# Fitting an antibody to a strand surface with an exposed tryptophan

How can an antibody cover exposed hydrophobic side chains while satisfying the polar backbone beside them? This site, on a secretion system C-terminal sorting domain-containing protein from a Cytophagales bacterium, presents tryptophan, isoleucine and valine on strands bordered by loops and charged residues.

Target: MFRGQEQPLDNDFDRELTLYPNPARDQITLKSNSPLTSVQIIDPTGREIKAWTVEDTEVSLNIAALKPGTYWVRSQDVKGEPSVRTLIVE

Starting antibody Fv: VH: EVQLVESGGGLIQPGGSLRLSCSASEFTFGDSNMTWVRQAPGKGLEWVSIILLSEFTAYADSVKGRFSISRDDSRNTLYLQMNSLRAEDTAVYYCARVYLEKGEDGIDIILDIWGQGTMVTVSS VL: QSALTQPPSASGSPGQSVTISCTGTRSDLRNLASVSWYQQHPGKAPKLIISEVSKRPSGVPARFSGSKSGNRASLTVSGLQTEDEADYYCSSHVIDEPKSVFGTGTKVTVL

Computed backbone of the complex, before any changes:
Amino acid sequence: MFRGQEQPLDNDFDRELTLYPNPARDQITLKSNSPLTSVQIIDPTGREIKAWTVEDTEVSLNIAALKPGTYWVRSQDVKGEPSVRTLIVE
Amino acid sequence: EVQLVESGGGLIQPGGSLRLSCSASEFTFGDSNMTWVRQAPGKGLEWVSIILLSEFTAYADSVKGRFSISRDDSRNTLYLQMNSLRAEDTAVYYCARVYLEKGEDGIDIILDIWGQGTMVTVSS
Amino acid sequence: QSALTQPPSASGSPGQSVTISCTGTRSDLRNLASVSWYQQHPGKAPKLIISEVSKRPSGVPARFSGSKSGNRASLTVSGLQTEDEADYYCSSHVIDEPKSVFGTGTKVTVL
């Protein structure tokens, strides 16, 4: 687990998920208290347009193929708990 | 005409289970996001659960872990499995079609077609 | 406290205008960047009247209009008619999640 200046462990949030940068252009990073197992990008029609299988509490994802727009980023952790964040792509 | 029809409501004791169905007609169900909304007698509307075309599901905190939303596109039917029912779950349950629209800084959620509801009563 | 607060009631005579407020103070509601309004007659399902603050779906009379300033949205029913007597709910959603929130509801009475 990387422990820089991103989300500290002494934060009292259970399952806190951080997504940055936002807005983004070609790459995003997800940080979570629990190891993530999957990430998917959902477009404004509610459809999955991209997905990854992952195995870390911090993951960097290439989104360079996404058109500018607004998306949801859904992740699941090792316990199957979902989290969602809004992503704006420039 | 485009319609949503809920069924499966009834009287159940606390701790019991029910499955609600929502049958869709005259629109392409497999292209639609769907939601459940409930209304306790004499009270306001409360969002319950949503299912997206990506198969992502979300739940209100009050029902999380007890309710499960699902869909069968071959039957044009949305389901709500309700377990461990409580008196507080007593309500008319509506299904609704979700229209998603790109908004100013996010995705807007709009409930553009509603069913007529089915009544669930949880009482000893 | 409800996340979206509406007055419990409003009234007007036929031909008058009624304005219903919807105030959202929670930070996770995007300062009401997106607001929908639903009309519900007694014993009936809700019906979408306004989406995205001010857009009327096809078939909704032009006397219904919506607006927003800051964390307060408004529905105005001008030229009030007897069939406008109903409950009205605003709705918005959580900033990062596909979760909806409804207002407390306003009963409109036509005198």

All structures and binding effects here are a prediction model's presumably reasonable guesses, not measurements. Numbering is sequential along each chain. Antibody residues are marked heavy or light, and all others are the target's. Each step modifies the parent sequence, the best design so far.

## Step 1: heavy L100I

Does binding rise after heavy L100I?

Result: No, it is predicted to fall sharply. Heavy Leu100 in CDR-H3 rests against Pro44 and Trp72, whereas the isoleucine variant cannot be placed reliably. Both side chains are hydrophobic and equal in size, so shape probably matters.

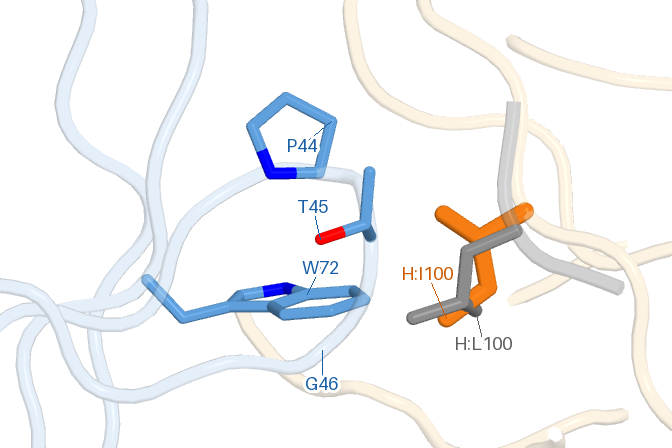
Heavy L100I near Pro44 and Trp72, with the old side chain gray, the new one orange and target residues blue. In every panel, a dashed line is a polar contact in that particular model; the text goes by what most predictions agree on, which may be fewer bonds.

## Step 2: heavy I107N/light D96P

How does heavy I107N/light D96P affect affinity?

Result: Predicted affinity decreases greatly. Heavy Asn107 gains Pro44 and a hydrogen bond to the Thr70 backbone, but loses isoleucine's contact with Tyr71. Light Pro96 gains a backbone hydrogen bond to Trp72 but forfeits aspartate's bonds to Thr86. Either replacement could be responsible.

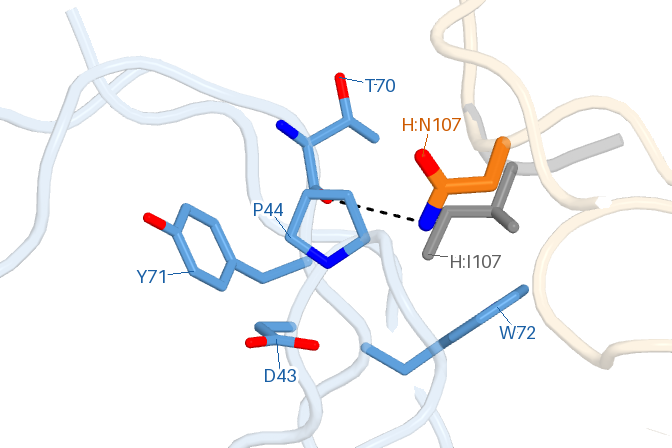
Heavy I107N beside Thr70, Tyr71 and Trp72.

## Step 3: heavy G106D

What is the verdict on heavy G106D?

Result: Indifferent, with no real change predicted. Glycine only brushes Thr70 and Thr86, while aspartate hydrogen-bonds to Thr86. The cost of shedding water may cancel that gain.

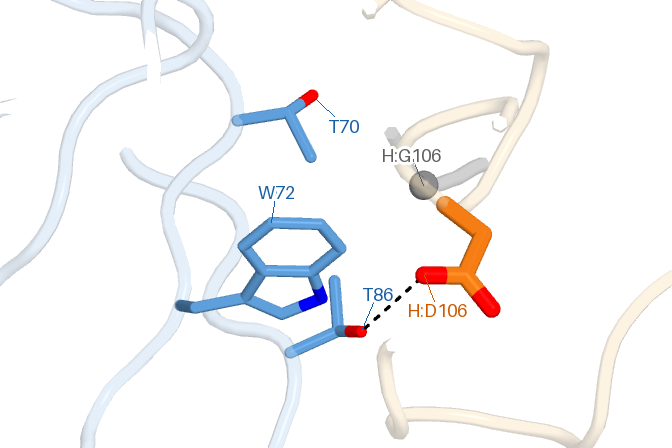
Heavy G106D near Thr70 and Thr86.

## Step 4: heavy N33Q

Should we worry about heavy N33Q?

Result: Yes, binding is predicted to worsen. Both amides hydrogen-bond from CDR-H1 to the Thr45 backbone. Heavy Lys102 slips off Thr70, but the contacts do not clearly explain the loss.

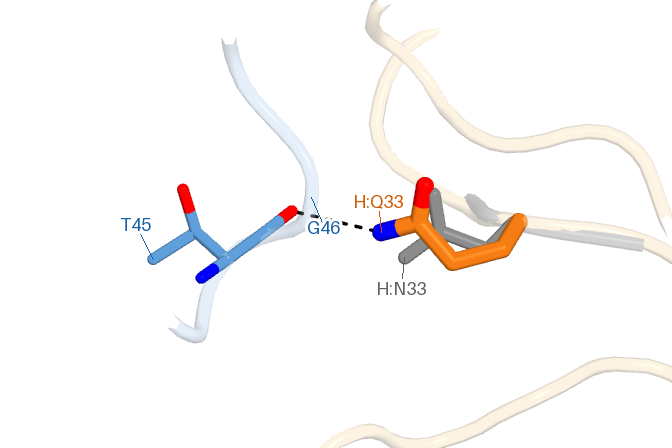
Heavy N33Q near Thr45 and Gly46, with the old binder overlaid on the new pose.

## Step 5: heavy F56Y

Does heavy F56Y raise binding?

Result: No, predicted binding stays flat. Either ring lies against Ile42, Arg74 and Val84, so the hydroxyl apparently adds little. Heavy Lys102 again leaves Thr70, here without evident cost.

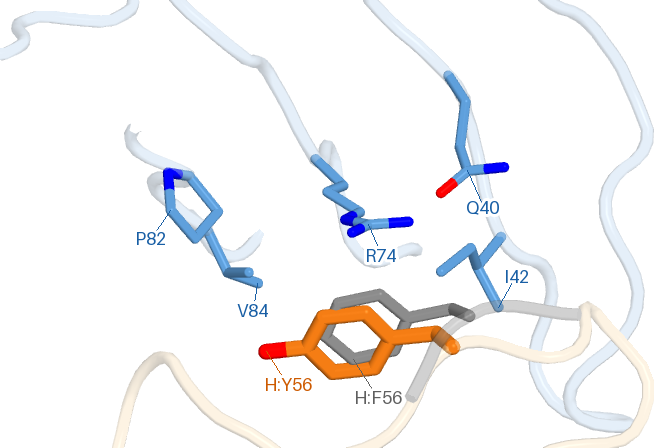
Heavy F56Y beside Ile42, Arg74 and Val84.

## Step 6: heavy L52R/F56Y

What does heavy L52R/F56Y do to affinity?

Result: Modelled affinity drops steeply, and no dependable pose emerges. Since heavy F56Y alone is neutral, arginine is the likely cause. It puts a long, charged side chain where heavy Leu52 covers Ile42 and Trp72.

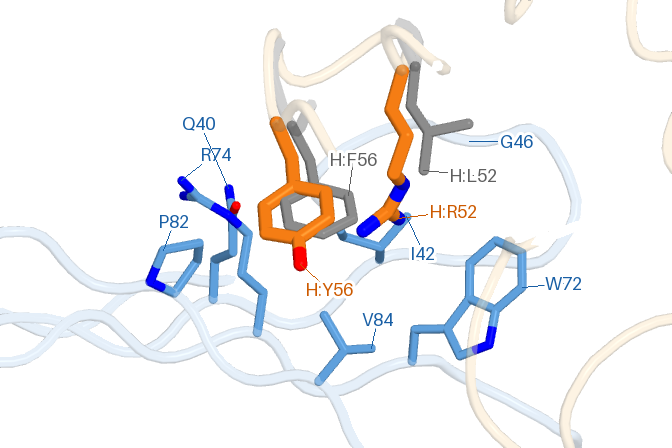
Heavy L52R/F56Y overlaid on the earlier pose, near Ile42, Trp72 and Arg74.

## Step 7: heavy I109V

How should we judge heavy I109V?

Result: Indifferent, with similar binding expected. Valine keeps isoleucine's contact with Trp72, so the extra carbon seems dispensable.

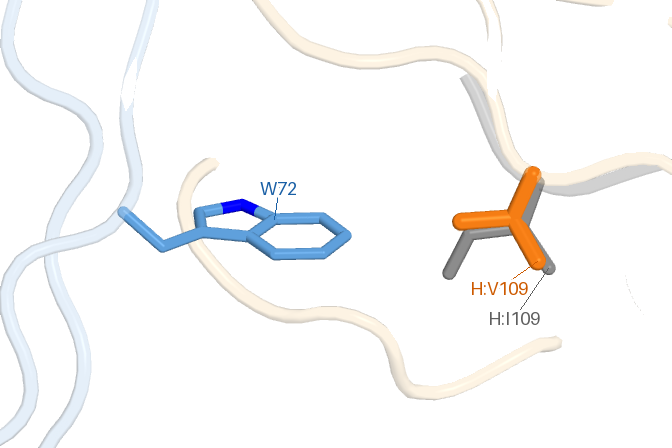
Heavy I109V near Trp72, with the old binder overlaid on the new pose.

## Step 8: heavy L100Y

Is heavy L100Y cause for concern?

Result: Yes, binding is predicted to worsen greatly. Leucine's fit against Pro44 and Trp72 gives way to an uncertain pose. The aromatic ring may be too bulky for this space.

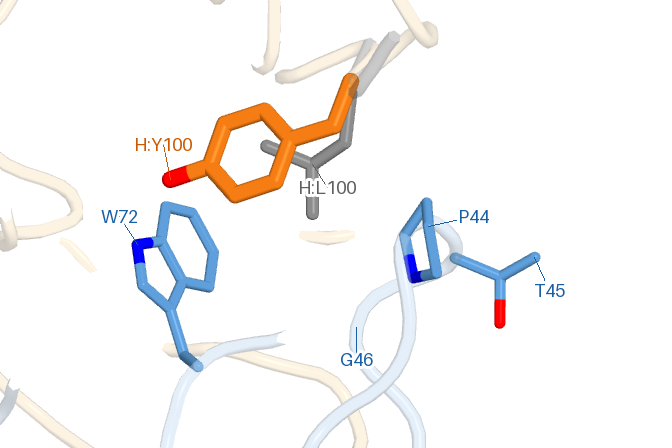
Heavy L100Y overlaid on the earlier pose, near Pro44 and Trp72.

## Step 9: heavy A58F

Does binding rise with heavy A58F?

Result: Yes, it is predicted to rise. Alanine makes no lasting contact, but phenylalanine reaches Val84. Heavy Phe56 trades Val84 for Gln40, and heavy Ser54 leaves Ile42. Two CDR-H2 rings plausibly cover this surface better than one. This variant becomes the parent sequence.

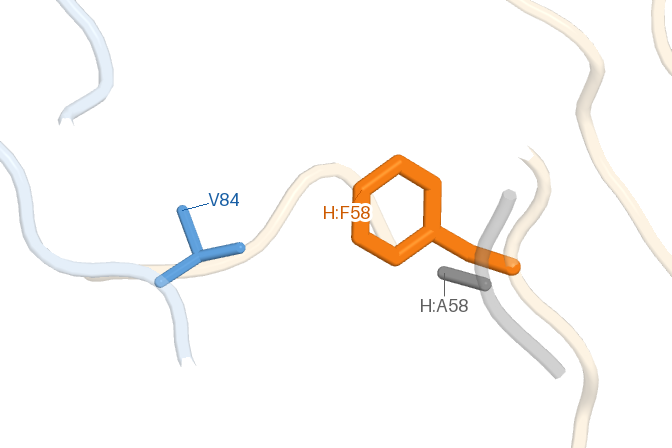
Heavy A58F beside Val84.

## Step 10: heavy F58I

How does affinity respond to heavy F58I?

Result: Predicted affinity decreases. Isoleucine fails to hold Val84, and heavy Phe56 returns there from Gln40. Hydrophobicity without the ring's reach seems insufficient, and phenylalanine stays.

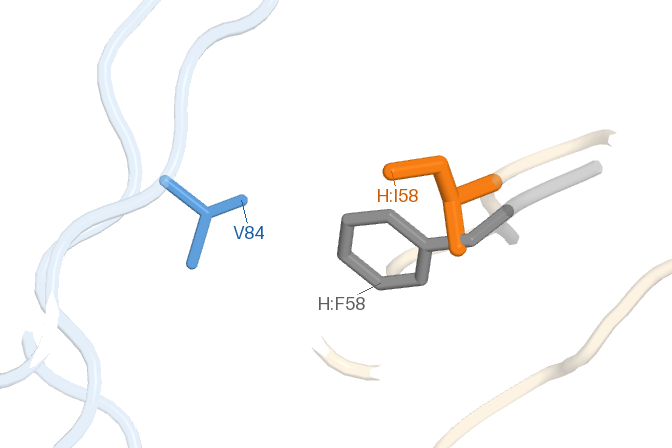
Heavy F58I beside Val84.

## Step 11: heavy G106D

What is the verdict on heavy G106D in this parent sequence?

Result: Indifferent again, with no real change computed. Aspartate once more turns glycine's glancing contact into a hydrogen bond to Thr86, and is not kept.

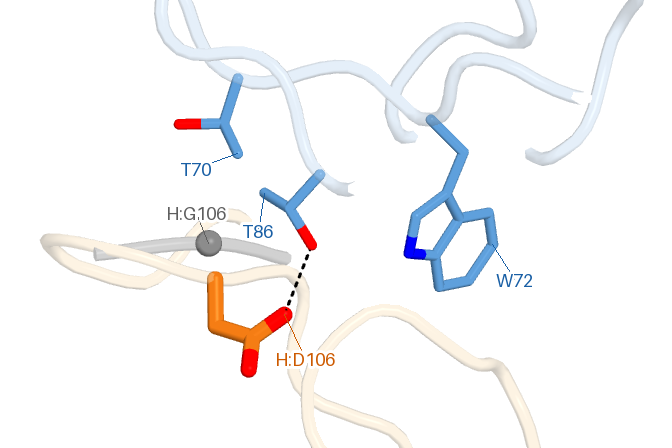
Heavy G106D near Thr70, Trp72 and Thr86.

## Step 12: heavy K102E

Should we worry about heavy K102E?

Result: No, it is predicted to enhance binding. In this parent sequence, lysine only grazes Gly69 and Thr70. Glutamate settles against Pro44 and Thr70 and hydrogen-bonds to the Thr70 backbone, presumably as an acceptor, a role lysine's side chain cannot fill. The replacement is carried forward.

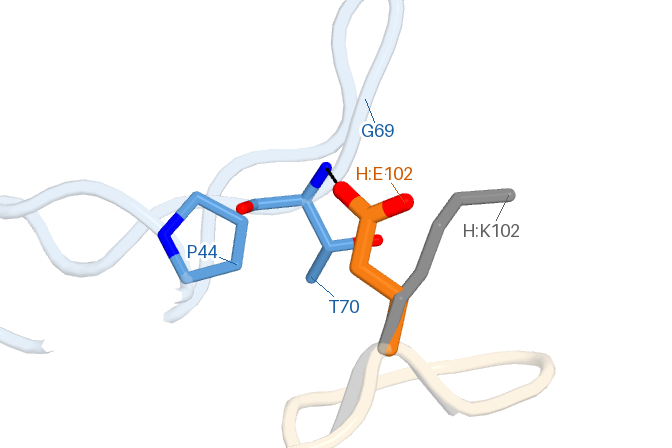
Heavy K102E near Pro44, Gly69 and Thr70.

## Step 13: heavy E55G/Y99E

Does heavy E55G/Y99E strengthen binding?

Result: Yes, predicted binding rises. Neither position steadily touches the target before or after, and heavy Ser54 loses a hydrogen bond to Gly46, so the contacts do not explain the gain. Both replacements join the parent sequence, their separate effects unknown.

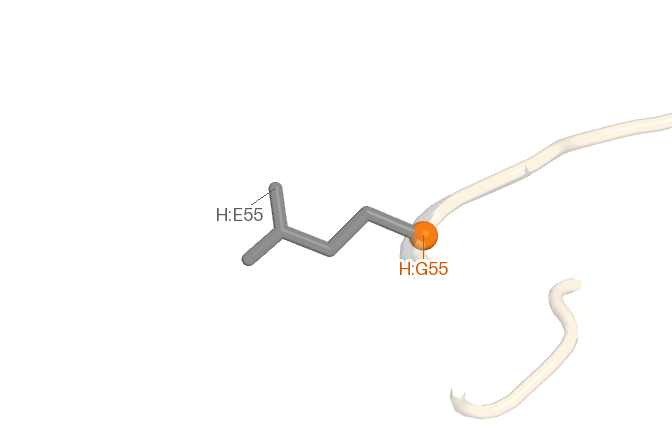
Heavy E55G, with no target residue close enough to draw.

## Step 14: heavy N33S/light I95L

What effect does heavy N33S/light I95L have on affinity?

Result: Computed affinity decreases. The shorter serine loses asparagine's hydrogen bond to the Thr45 backbone. Light position 95 makes no lasting contact either way, but neighboring light Asp96 loses its backbone bond to Trp72. Either loss could matter.

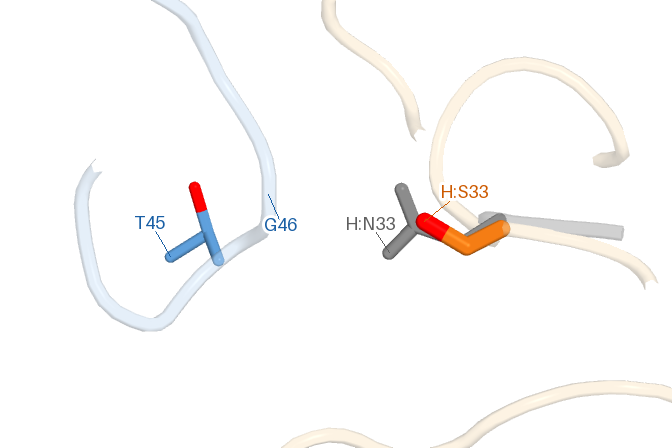
Heavy N33S near Thr45 and Gly46.

## Step 15: light D96N/E97G

How should we judge light D96N/E97G?

Result: Indifferent, with little change predicted. Light Asn96 keeps Arg85 and the Thr86 backbone, but loses aspartate's Arg15 salt bridge and its bonds to Trp72 and the Thr86 side chain. Light position 97 remains peripheral. The pose shifts and the light Ile95 backbone bonds to Thr86, perhaps compensating. Neither replacement is kept.

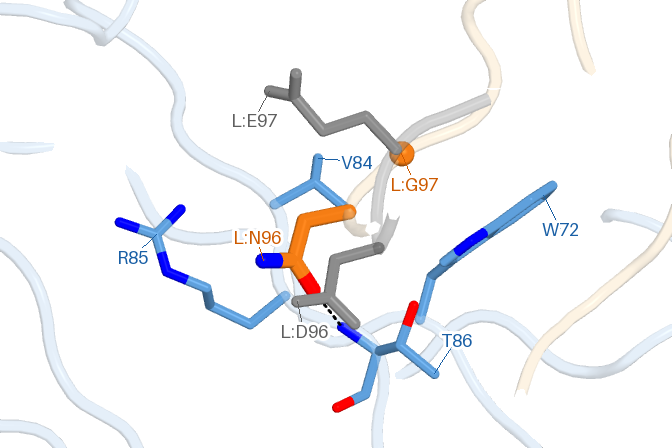
Light D96N/E97G near Trp72, Arg85 and Thr86, with the old binder overlaid on the new pose.

## Step 16: light R30G

Is light R30G cause for concern?

Result: No, it is predicted to leave binding alone. Arginine merely skims Leu9 and glycine makes no steady contact, so there seems little to lose.

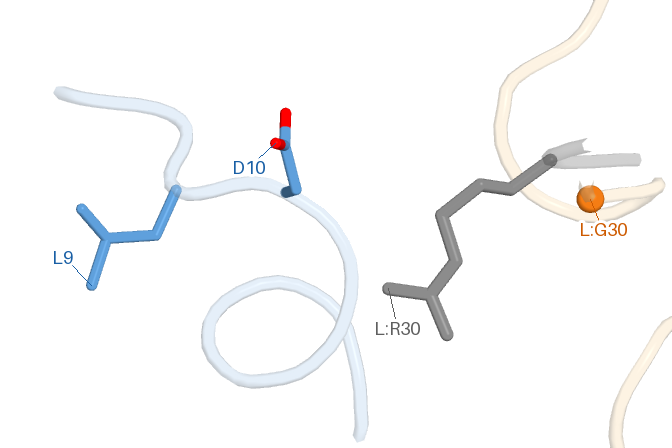
Light R30G near Leu9 and Asp10.

## Step 17: heavy L100K

Does binding rise after heavy L100K?

Result: No, it is predicted to fall sharply. Lysine abandons leucine's contacts with Pro44 and Trp72, the pose moves, and heavy Glu102 loses Pro44 and Thr70. A charge probably suits this nonpolar spot poorly.

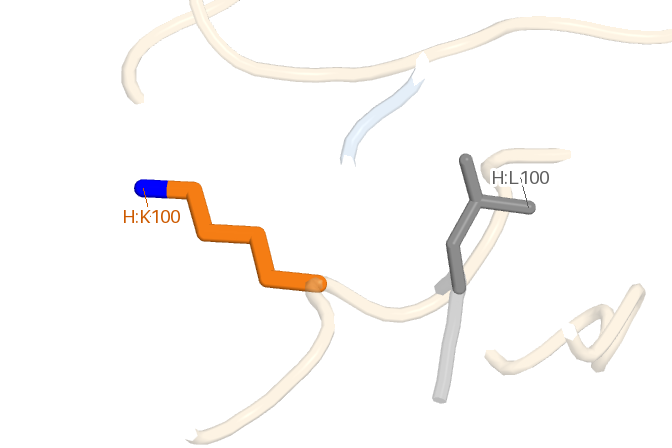
Heavy L100K, with the old binder overlaid on the new pose and no target residue close enough to draw.

## What this target wants

The best design carries heavy E55G/A58F/Y99E/K102E. Its interface is confidently modelled, and it is predicted to bind far better than the start.

Final sequence: VH: EVQLVESGGGLIQPGGSLRLSCSASEFTFGDSNMTWVRQAPGKGLEWVSIILLSGFTFYADSVKGRFSISRDDSRNTLYLQMNSLRAEDTAVYYCARVELEEGEDGIDIILDIWGQGTMVTVSS VL: QSALTQPPSASGSPGQSVTISCTGTRSDLRNLASVSWYQQHPGKAPKLIISEVSKRPSGVPARFSGSKSGNRASLTVSGLQTEDEADYYCSSHVIDEPKSVFGTGTKVTVL

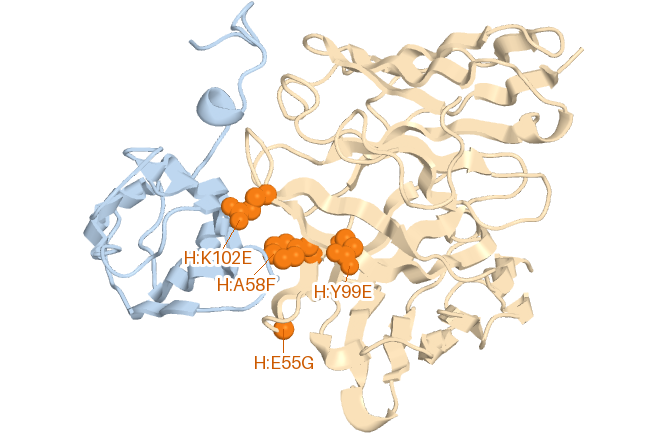
The final complex, with the target pale blue, the binder pale orange and side chains that differ from the start as orange spheres.

The predictions favor nonpolar cover around Trp72, supplied by heavy Leu52, heavy Leu100, heavy Ile107 and light Pro98. Heavy position 100 appears to need leucine's particular shape, as isoleucine, tyrosine and lysine all fare much worse. Heavy position 56 accepts phenylalanine or tyrosine, while heavy position 58 favors phenylalanine reaching Val84.

Around that core, they favor hydrogen bonds to the target's backbone: heavy Asn33 to Thr45, heavy Glu102 to Thr70, and the CDR-H2 backbone to Gly46. Heavy Asp31 pairs with Arg47, though its importance is untested. Light Asp96 bonds to Thr86, but its charge seems dispensable, at least alongside light E97G.

They argue against positive charge at heavy positions 52 and 100, and against lengthening heavy Asn33 or, less certainly, shortening it. An added hydrogen bond at the rim, as with heavy G106D, need not improve predicted binding.